Student: The target is a trafficking protein particle complex subunit from Mesangiospermae: MIVCVAVVGNQNNPVYLQSFTEADDALKLHHIVHCSLDVIDERVNNPKRSGPTLNETFLGLLYPTENYKVYGYLTNTKVKFIMVTTDLDVKDADVRNFFRRFHAAYVDAVSNPFHVPGKKITSKSFAERVSVIVKSFGSTAA

The starting minibinder is: NSRRRMRKWQRDMIPYLREEVAINMERIAEIEERGEGEEEKERLKREVREYTRLIFMYIKLLNQ

Folding the sequences together gives this model.
Amino acid sequence: MIVCVAVVGNQNNPVYLQSFTEADDALKLHHIVHCSLDVIDERVNNPKRSGPTLNETFLGLLYPTENYKVYGYLTNTKVKFIMVTTDLDVKDADVRNFFRRFHAAYVDAVSNPFHVPGKKITSKSFAERVSVIVKSFGSTAA
Amino acid sequence: NSRRRMRKWQRDMIPYLREEVAINMERIAEIEERGEGEEEKERLKREVREYTRLIFMYIKLLNQ
């Protein structure tokens, strides 16, 4: 279902990357995440296409690939969240719910006074919480 | 310039992955002291091998 999630800082630096696939696929997924940054930057720099949909910035589908859909979310502090899924029939509502939960986990992790702003998230509780969110994706059936 | 942004990403990924390796190695040592958690230890070892391979690949890409 979800094969990769990422948090990318406002300097386009990696803050958190987690893949849920085999090692050979991980480099491909890292490349997909990097390419997504270009798409996000393009949308931010071309506001005539944005419409009045989001100040906060569920960007929706960034681009499809043959085997994946790539979704984006931009915080008002310009931190980027990226989610990559093999579910080609995924609903926008489910992706919005994922980003809402992911954003809440992110906020809790960076609110720790020992966390250095803009730096890598190393919290075990964040990683565990993200794993729960990813595993529950798409299980709210009916 | 997408080539410049790609090289920056590759440079930033190396220290990111080195820190992941260090964290996993610390967790493996803790598990070995307890003598419990073999499944988690094996998962952490697989991650270390994966991250190490990715570090080598990023270094090679930056040298091209």

Where do they meet?

Tutor: The binder's first helix runs past target D38, H34, L17, P14 and K120, with binder W9 against a largely nonpolar patch. Its second helix meets target A23, D24, A26, L27 and H30. All structures and binding effects here are computed estimates, untested by experiment.

Student: The first trial changes Y to E at position 16, M to Y at 57 and Y to F at 58. What happens?

Tutor: Binder Y16 lies against target P14, Y16, L17 and K120 and hydrogen-bonds to the L17 backbone. Binder M57 and Y58 touch target L27, and Y58 hydrogen-bonds to target H30. The modelled interaction gets much weaker, with no reliable pose. Losing either tyrosine's contacts could matter, but the substitutions cannot be separated.

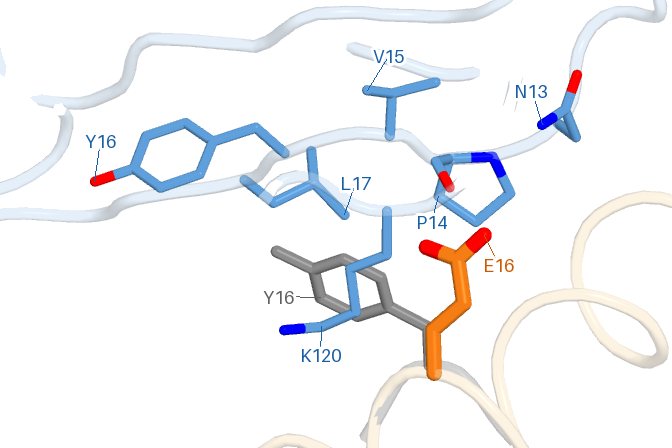
Y to E at position 16, overlaid on the earlier pose near target P14, L17 and K120, with the old side chain gray, the new orange and target residues blue. Each close-up shows one of several predicted models, with close polar atoms joined by dashes; the discussion ignores those that don't recur across predictions.

Student: What about E to Y at position 19?

Tutor: Binder E19 rests against target K120. Predicted affinity is lower. The tyrosine reaches target T122 too, but despite new polar contacts elsewhere, binder I23 loses T122 and binder Y58 loses its packing with target L27. The ring may crowd this edge.

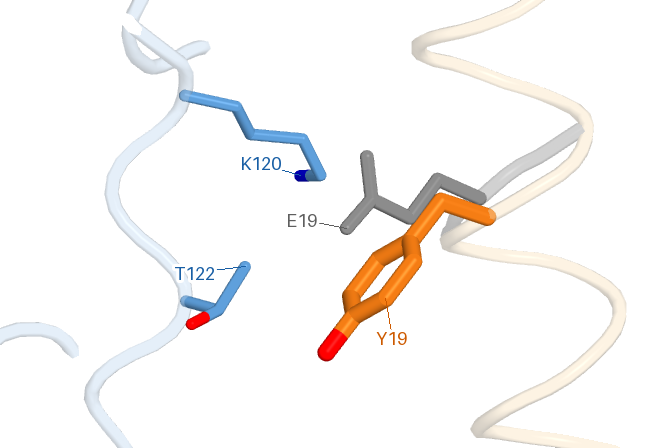
E to Y at position 19, beside target K120 and T122.

Student: And R to H at position 53?

Tutor: Binder R53 forms a salt bridge with target D24. The substitution is favored by the calculation and enters the baseline. Histidine hydrogen-bonds to D24 and touches target A23, as binder L54 and M57 now do. A shorter side chain may let the helix settle closer.

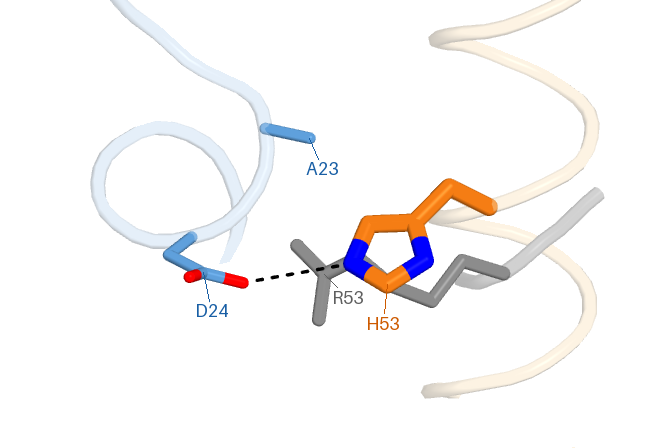
R to H at position 53, beside target A23 and D24.

Student: How does E to K at position 50 fare?

Tutor: Binder E50 sits near target E22, another negative charge. Lysine is predicted to boost binding and is kept. It hydrogen-bonds to target S19 and the backbones of S19 and T21, and touches A23. These contacts and the relieved repulsion probably outweigh binder H53's lost bond to target D24.

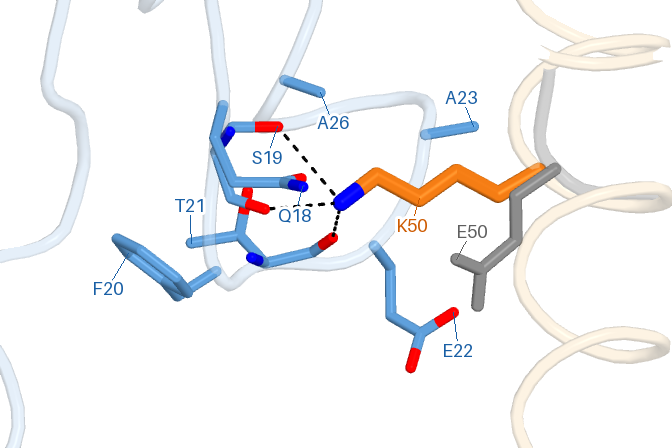
E to K at position 50, near target S19, T21, E22 and A23.

Student: Suppose we change R to E at position 27, K to S at 50 and L to M at 54.

Tutor: Binder R27 touches target K124, K50 has those hydrogen bonds, and L54 nestles among target A23, A26, L27 and H30. Predicted affinity is far lower. The glutamate and serine only graze the target, and methionine retains just A26 and H30. All three lose contacts, so the cost may be shared.

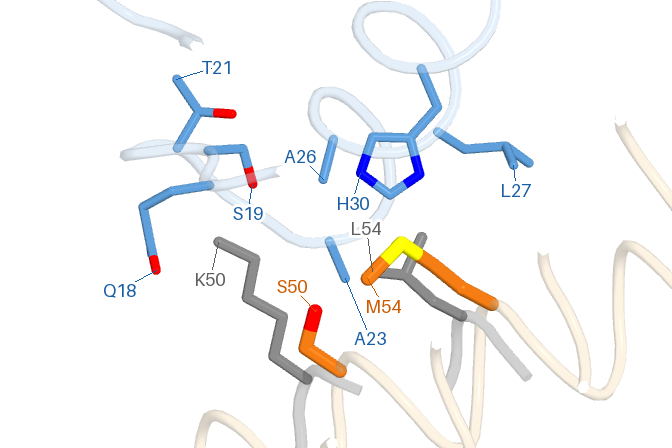
L to M at position 54 and K to S at 50, near target S19, A23, A26, L27 and H30.

Student: Next, R to K at position 5, M to H at 6 and E to Y at 19?

Tutor: Binder R5 pairs with target D38, M6 touches target H34, and E19 meets target K120. The set is strongly disfavored by the calculation. Those contacts all survive, and tyrosine adds target T122, so contacts don't explain the drop. The tyrosine's earlier result suggests it contributes.

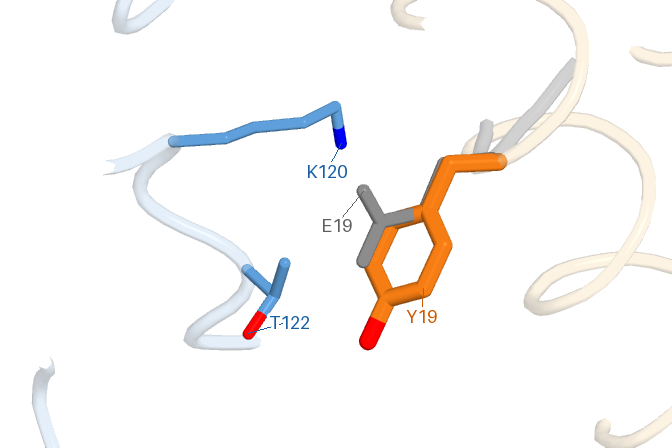
E to Y at position 19, with target K120 and T122.

Student: What of E to N at position 20, L to Y at 44 and Y to D at 51?

Tutor: Binder E20 forms a salt bridge with target K120, L44 has no consistent contact, and Y51 hydrogen-bonds to target Q18. The modelled interaction gets stronger, and all three join the baseline. N20 hydrogen-bonds to K120, Y44 brushes target K124, and D51 makes no lasting contact. New hydrogen bonds link binder Y16's backbone to K120, binder R27 to the target T122 backbone, and binder E47 to Q18. That network may explain the gain, but no single substitution can be credited.

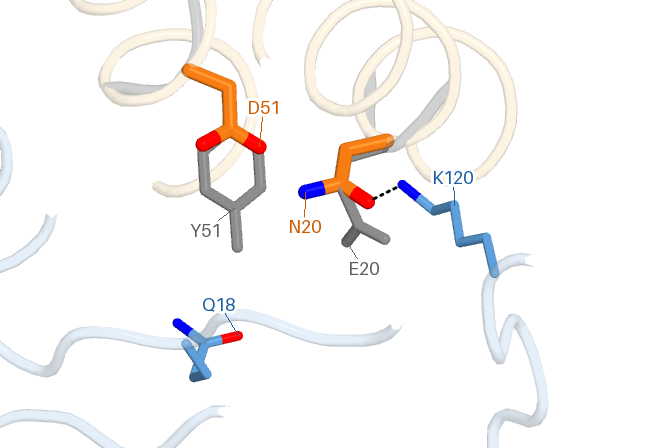
E to N at position 20 and Y to D at 51, with target Q18 and K120.

Student: How about Y to D at position 16, L to Y at 54 and Y to F at 58?

Tutor: Binder Y16 holds the patch around target P14 and L17, while L54 and Y58 cover target L27 and H30. This is predicted to diminish binding sharply, and no dependable pose emerges. Disturbing both helices' main contacts at once may be too much.

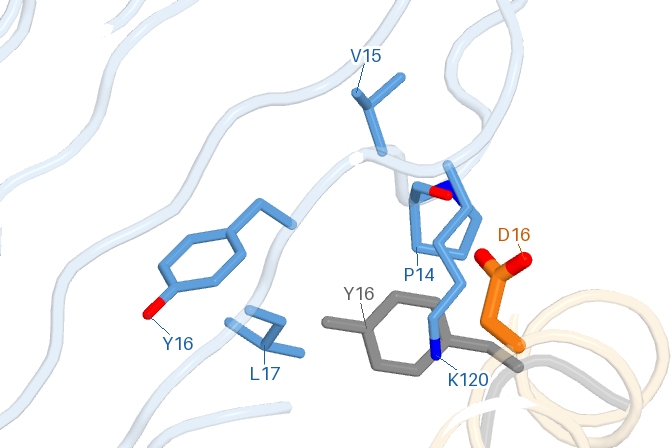
Y to D at position 16, overlaid on the earlier pose near target P14, L17 and K120.

Student: And M to H at position 13, E to Q at 19 and Y to W at 58?

Tutor: Binder M13 lies on target P14 and L17, E19 on target K120, and Y58 on target L27 and H30. Predicted affinity is much lower, with the binder's placement uncertain. Histidine may be too polar for its patch, or tryptophan too large.

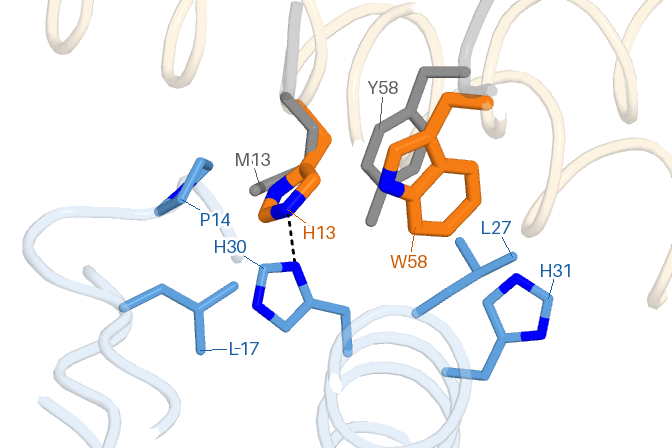
M to H at position 13 and Y to W at 58, near target P14, L17, L27 and H30.

Student: What if we change K back to E at position 50?

Tutor: Binder K50 hydrogen-bonds to target S19 and T21. The modelled interaction gets weaker. Glutamate merely skims target A23, and binder E47 loses its bond to target Q18. Unlike lysine, a carboxylate cannot donate hydrogen bonds to backbone carbonyls, which likely matters here.

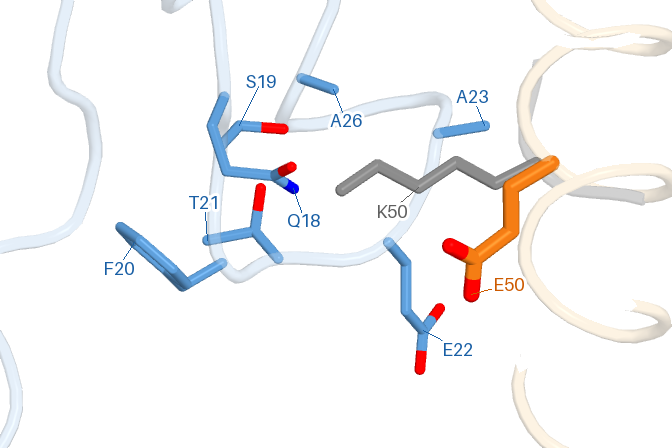
K to E at position 50, near target S19, T21, E22 and A23.

Student: Take D to L at position 12, H to K at 53 and M to Q at 57.

Tutor: Binder D12 touches target P14, H53 touches target A23, and M57 touches A23 and L27. Predicted affinity is about the same, so the baseline stays. Leucine adds target N13, lysine forms a salt bridge with target D24, and glutamine trades A23 for a hydrogen bond to D24. Such polar pairings may barely repay the cost of shedding water.

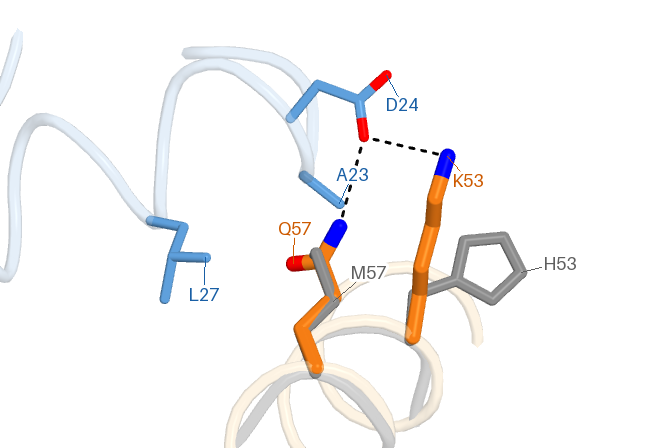
M to Q at position 57 and H to K at 53, with target A23, D24 and L27.

Student: What does I to V at position 23 do?

Tutor: Binder I23 leans on target T122. The calculation shows little preference. Valine keeps that contact, though binder Y16's backbone bond to target K120 goes. The smaller branched side chain seems sufficient.

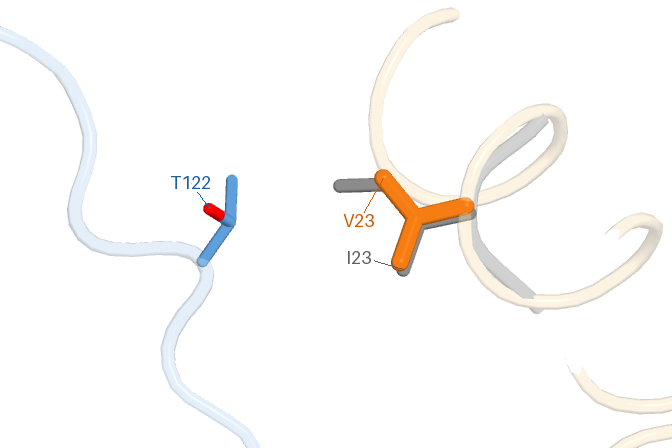
I to V at position 23, beside target T122.

Student: And E to Q at position 19 alone?

Tutor: Binder E19 sits against target K120. The modelled interaction is essentially unchanged. Glutamine makes the same contact, suggesting the charge is dispensable.

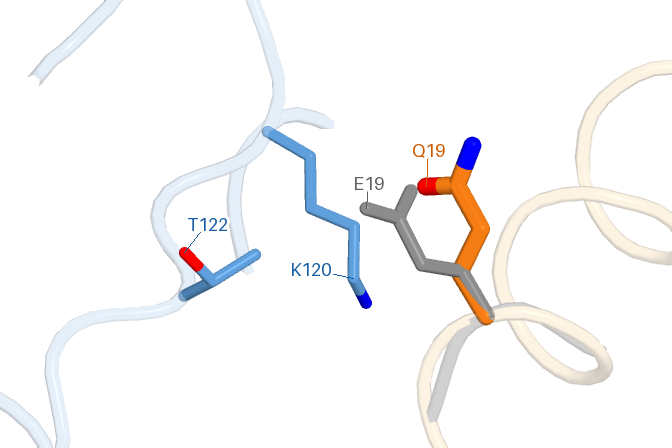
E to Q at position 19, near target K120 and T122.

Student: Consider M to T at position 6, Y to Q at 16 and K to Y at 50.

Tutor: Binder M6 touches target H31 and H34, Y16 covers target P14 and L17, and K50 bonds to target S19 and T21. The calculation heavily disfavors this set and finds no convincing pose. Every set replacing binder Y16 so far does this, which suggests it matters without isolating it.

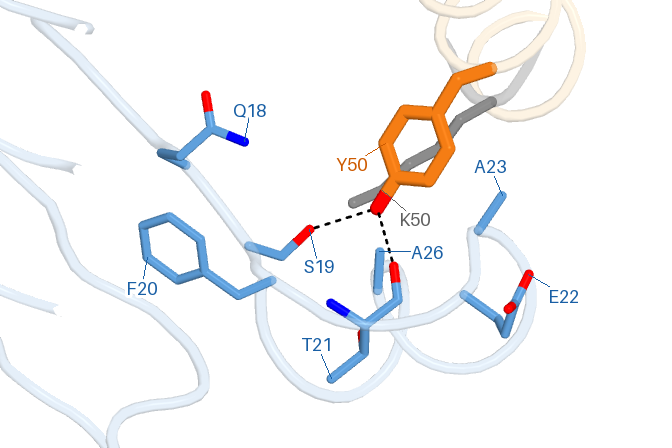
K to Y at position 50, near target S19, T21 and A23.

Student: What about E to D at position 19?

Tutor: Binder E19 contacts target K120 without a salt bridge. Predicted binding holds roughly level. Aspartate does form that bridge, but the pairing apparently adds little.

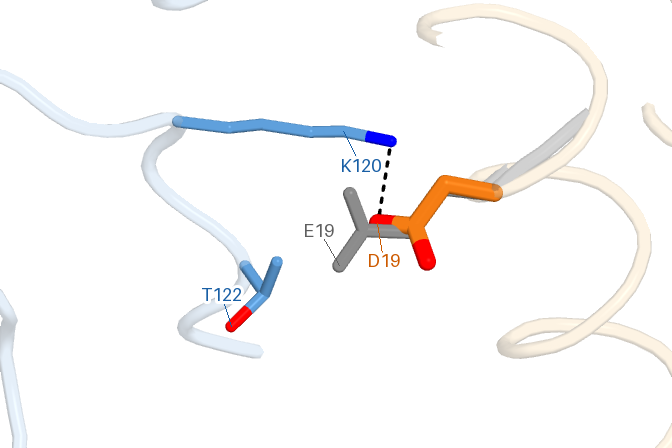
E to D at position 19, near target K120 and T122.

Student: How does Y to S at position 58 turn out?

Tutor: Binder Y58 lies across target L27 and H30 and hydrogen-bonds to H30. The modelled interaction gets far weaker. Serine has no stable contact, and binder H53's regained bond to target D24 doesn't compensate. Tyrosine's ring and hydroxyl may both matter.

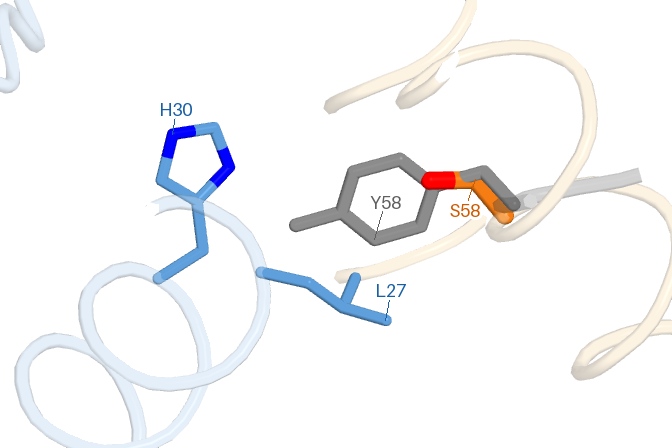
Y to S at position 58, beside target L27 and H30.

Student: And L to F at position 54?

Tutor: Binder L54 fits among target A26, L27 and H30. Phenylalanine is predicted to diminish binding greatly. It keeps only A26, while binder K50 loses target T21 and binder M57 loses target A23. The recess seems to need leucine's shape, since methionine also sheds contacts there.

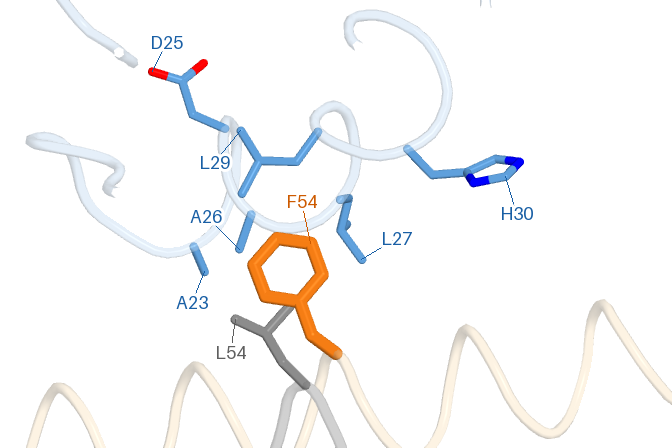
L to F at position 54, near target A26, L27 and H30.

Student: What about M to E at position 57?

Tutor: Binder M57 touches target A23 and L27. Predicted affinity scarcely moves. Glutamate loses A23 but keeps L27, perhaps through its nonpolar stem.

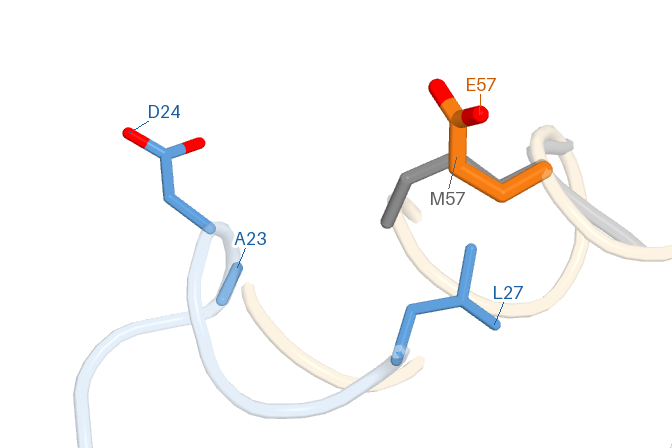
M to E at position 57, near target A23, D24 and L27.

Student: Which design is best overall?

Tutor: The one with binder N20, Y44, K50, D51 and H53. It has a confidently modelled interface and far higher predicted affinity than the start.

Its sequence is: NSRRRMRKWQRDMIPYLRENVAINMERIAEIEERGEGEEEKERYKREVRKDTHLIFMYIKLLNQ

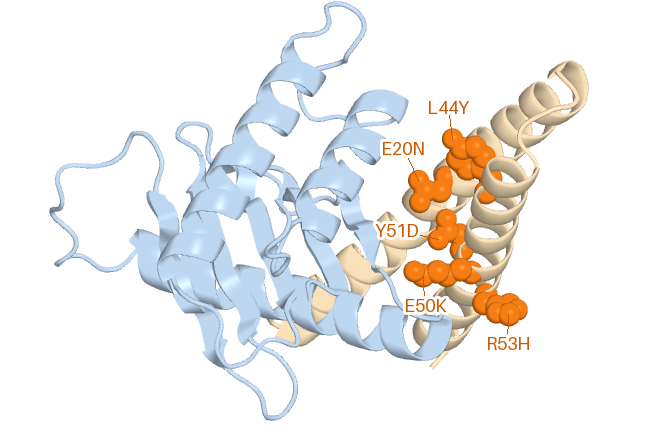
The final complex, with the target pale blue, the binder pale orange and side chains that differ from the start as orange spheres.

Student: So what does this target want?

Tutor: On the first helix, the predictions favor keeping binder W9, M13 and Y16, large side chains over target P14 and L17. However, W9 is never varied, and the other two change only in groups. On the second, they favor leucine at 54 and tyrosine at 58 against target L27 and H30, lysine at 50 toward target S19 and T21, and histidine over arginine at 53. Binder N20, Y44 and D51 are favored as a set.

Binder position 19 accepts E, Q or D, 23 accepts I or V, and 57 tolerates glutamate. The predictions argue against tyrosine at 19, glutamate at 50, phenylalanine at 54 and serine at 58, and against counting on an extra salt bridge to help.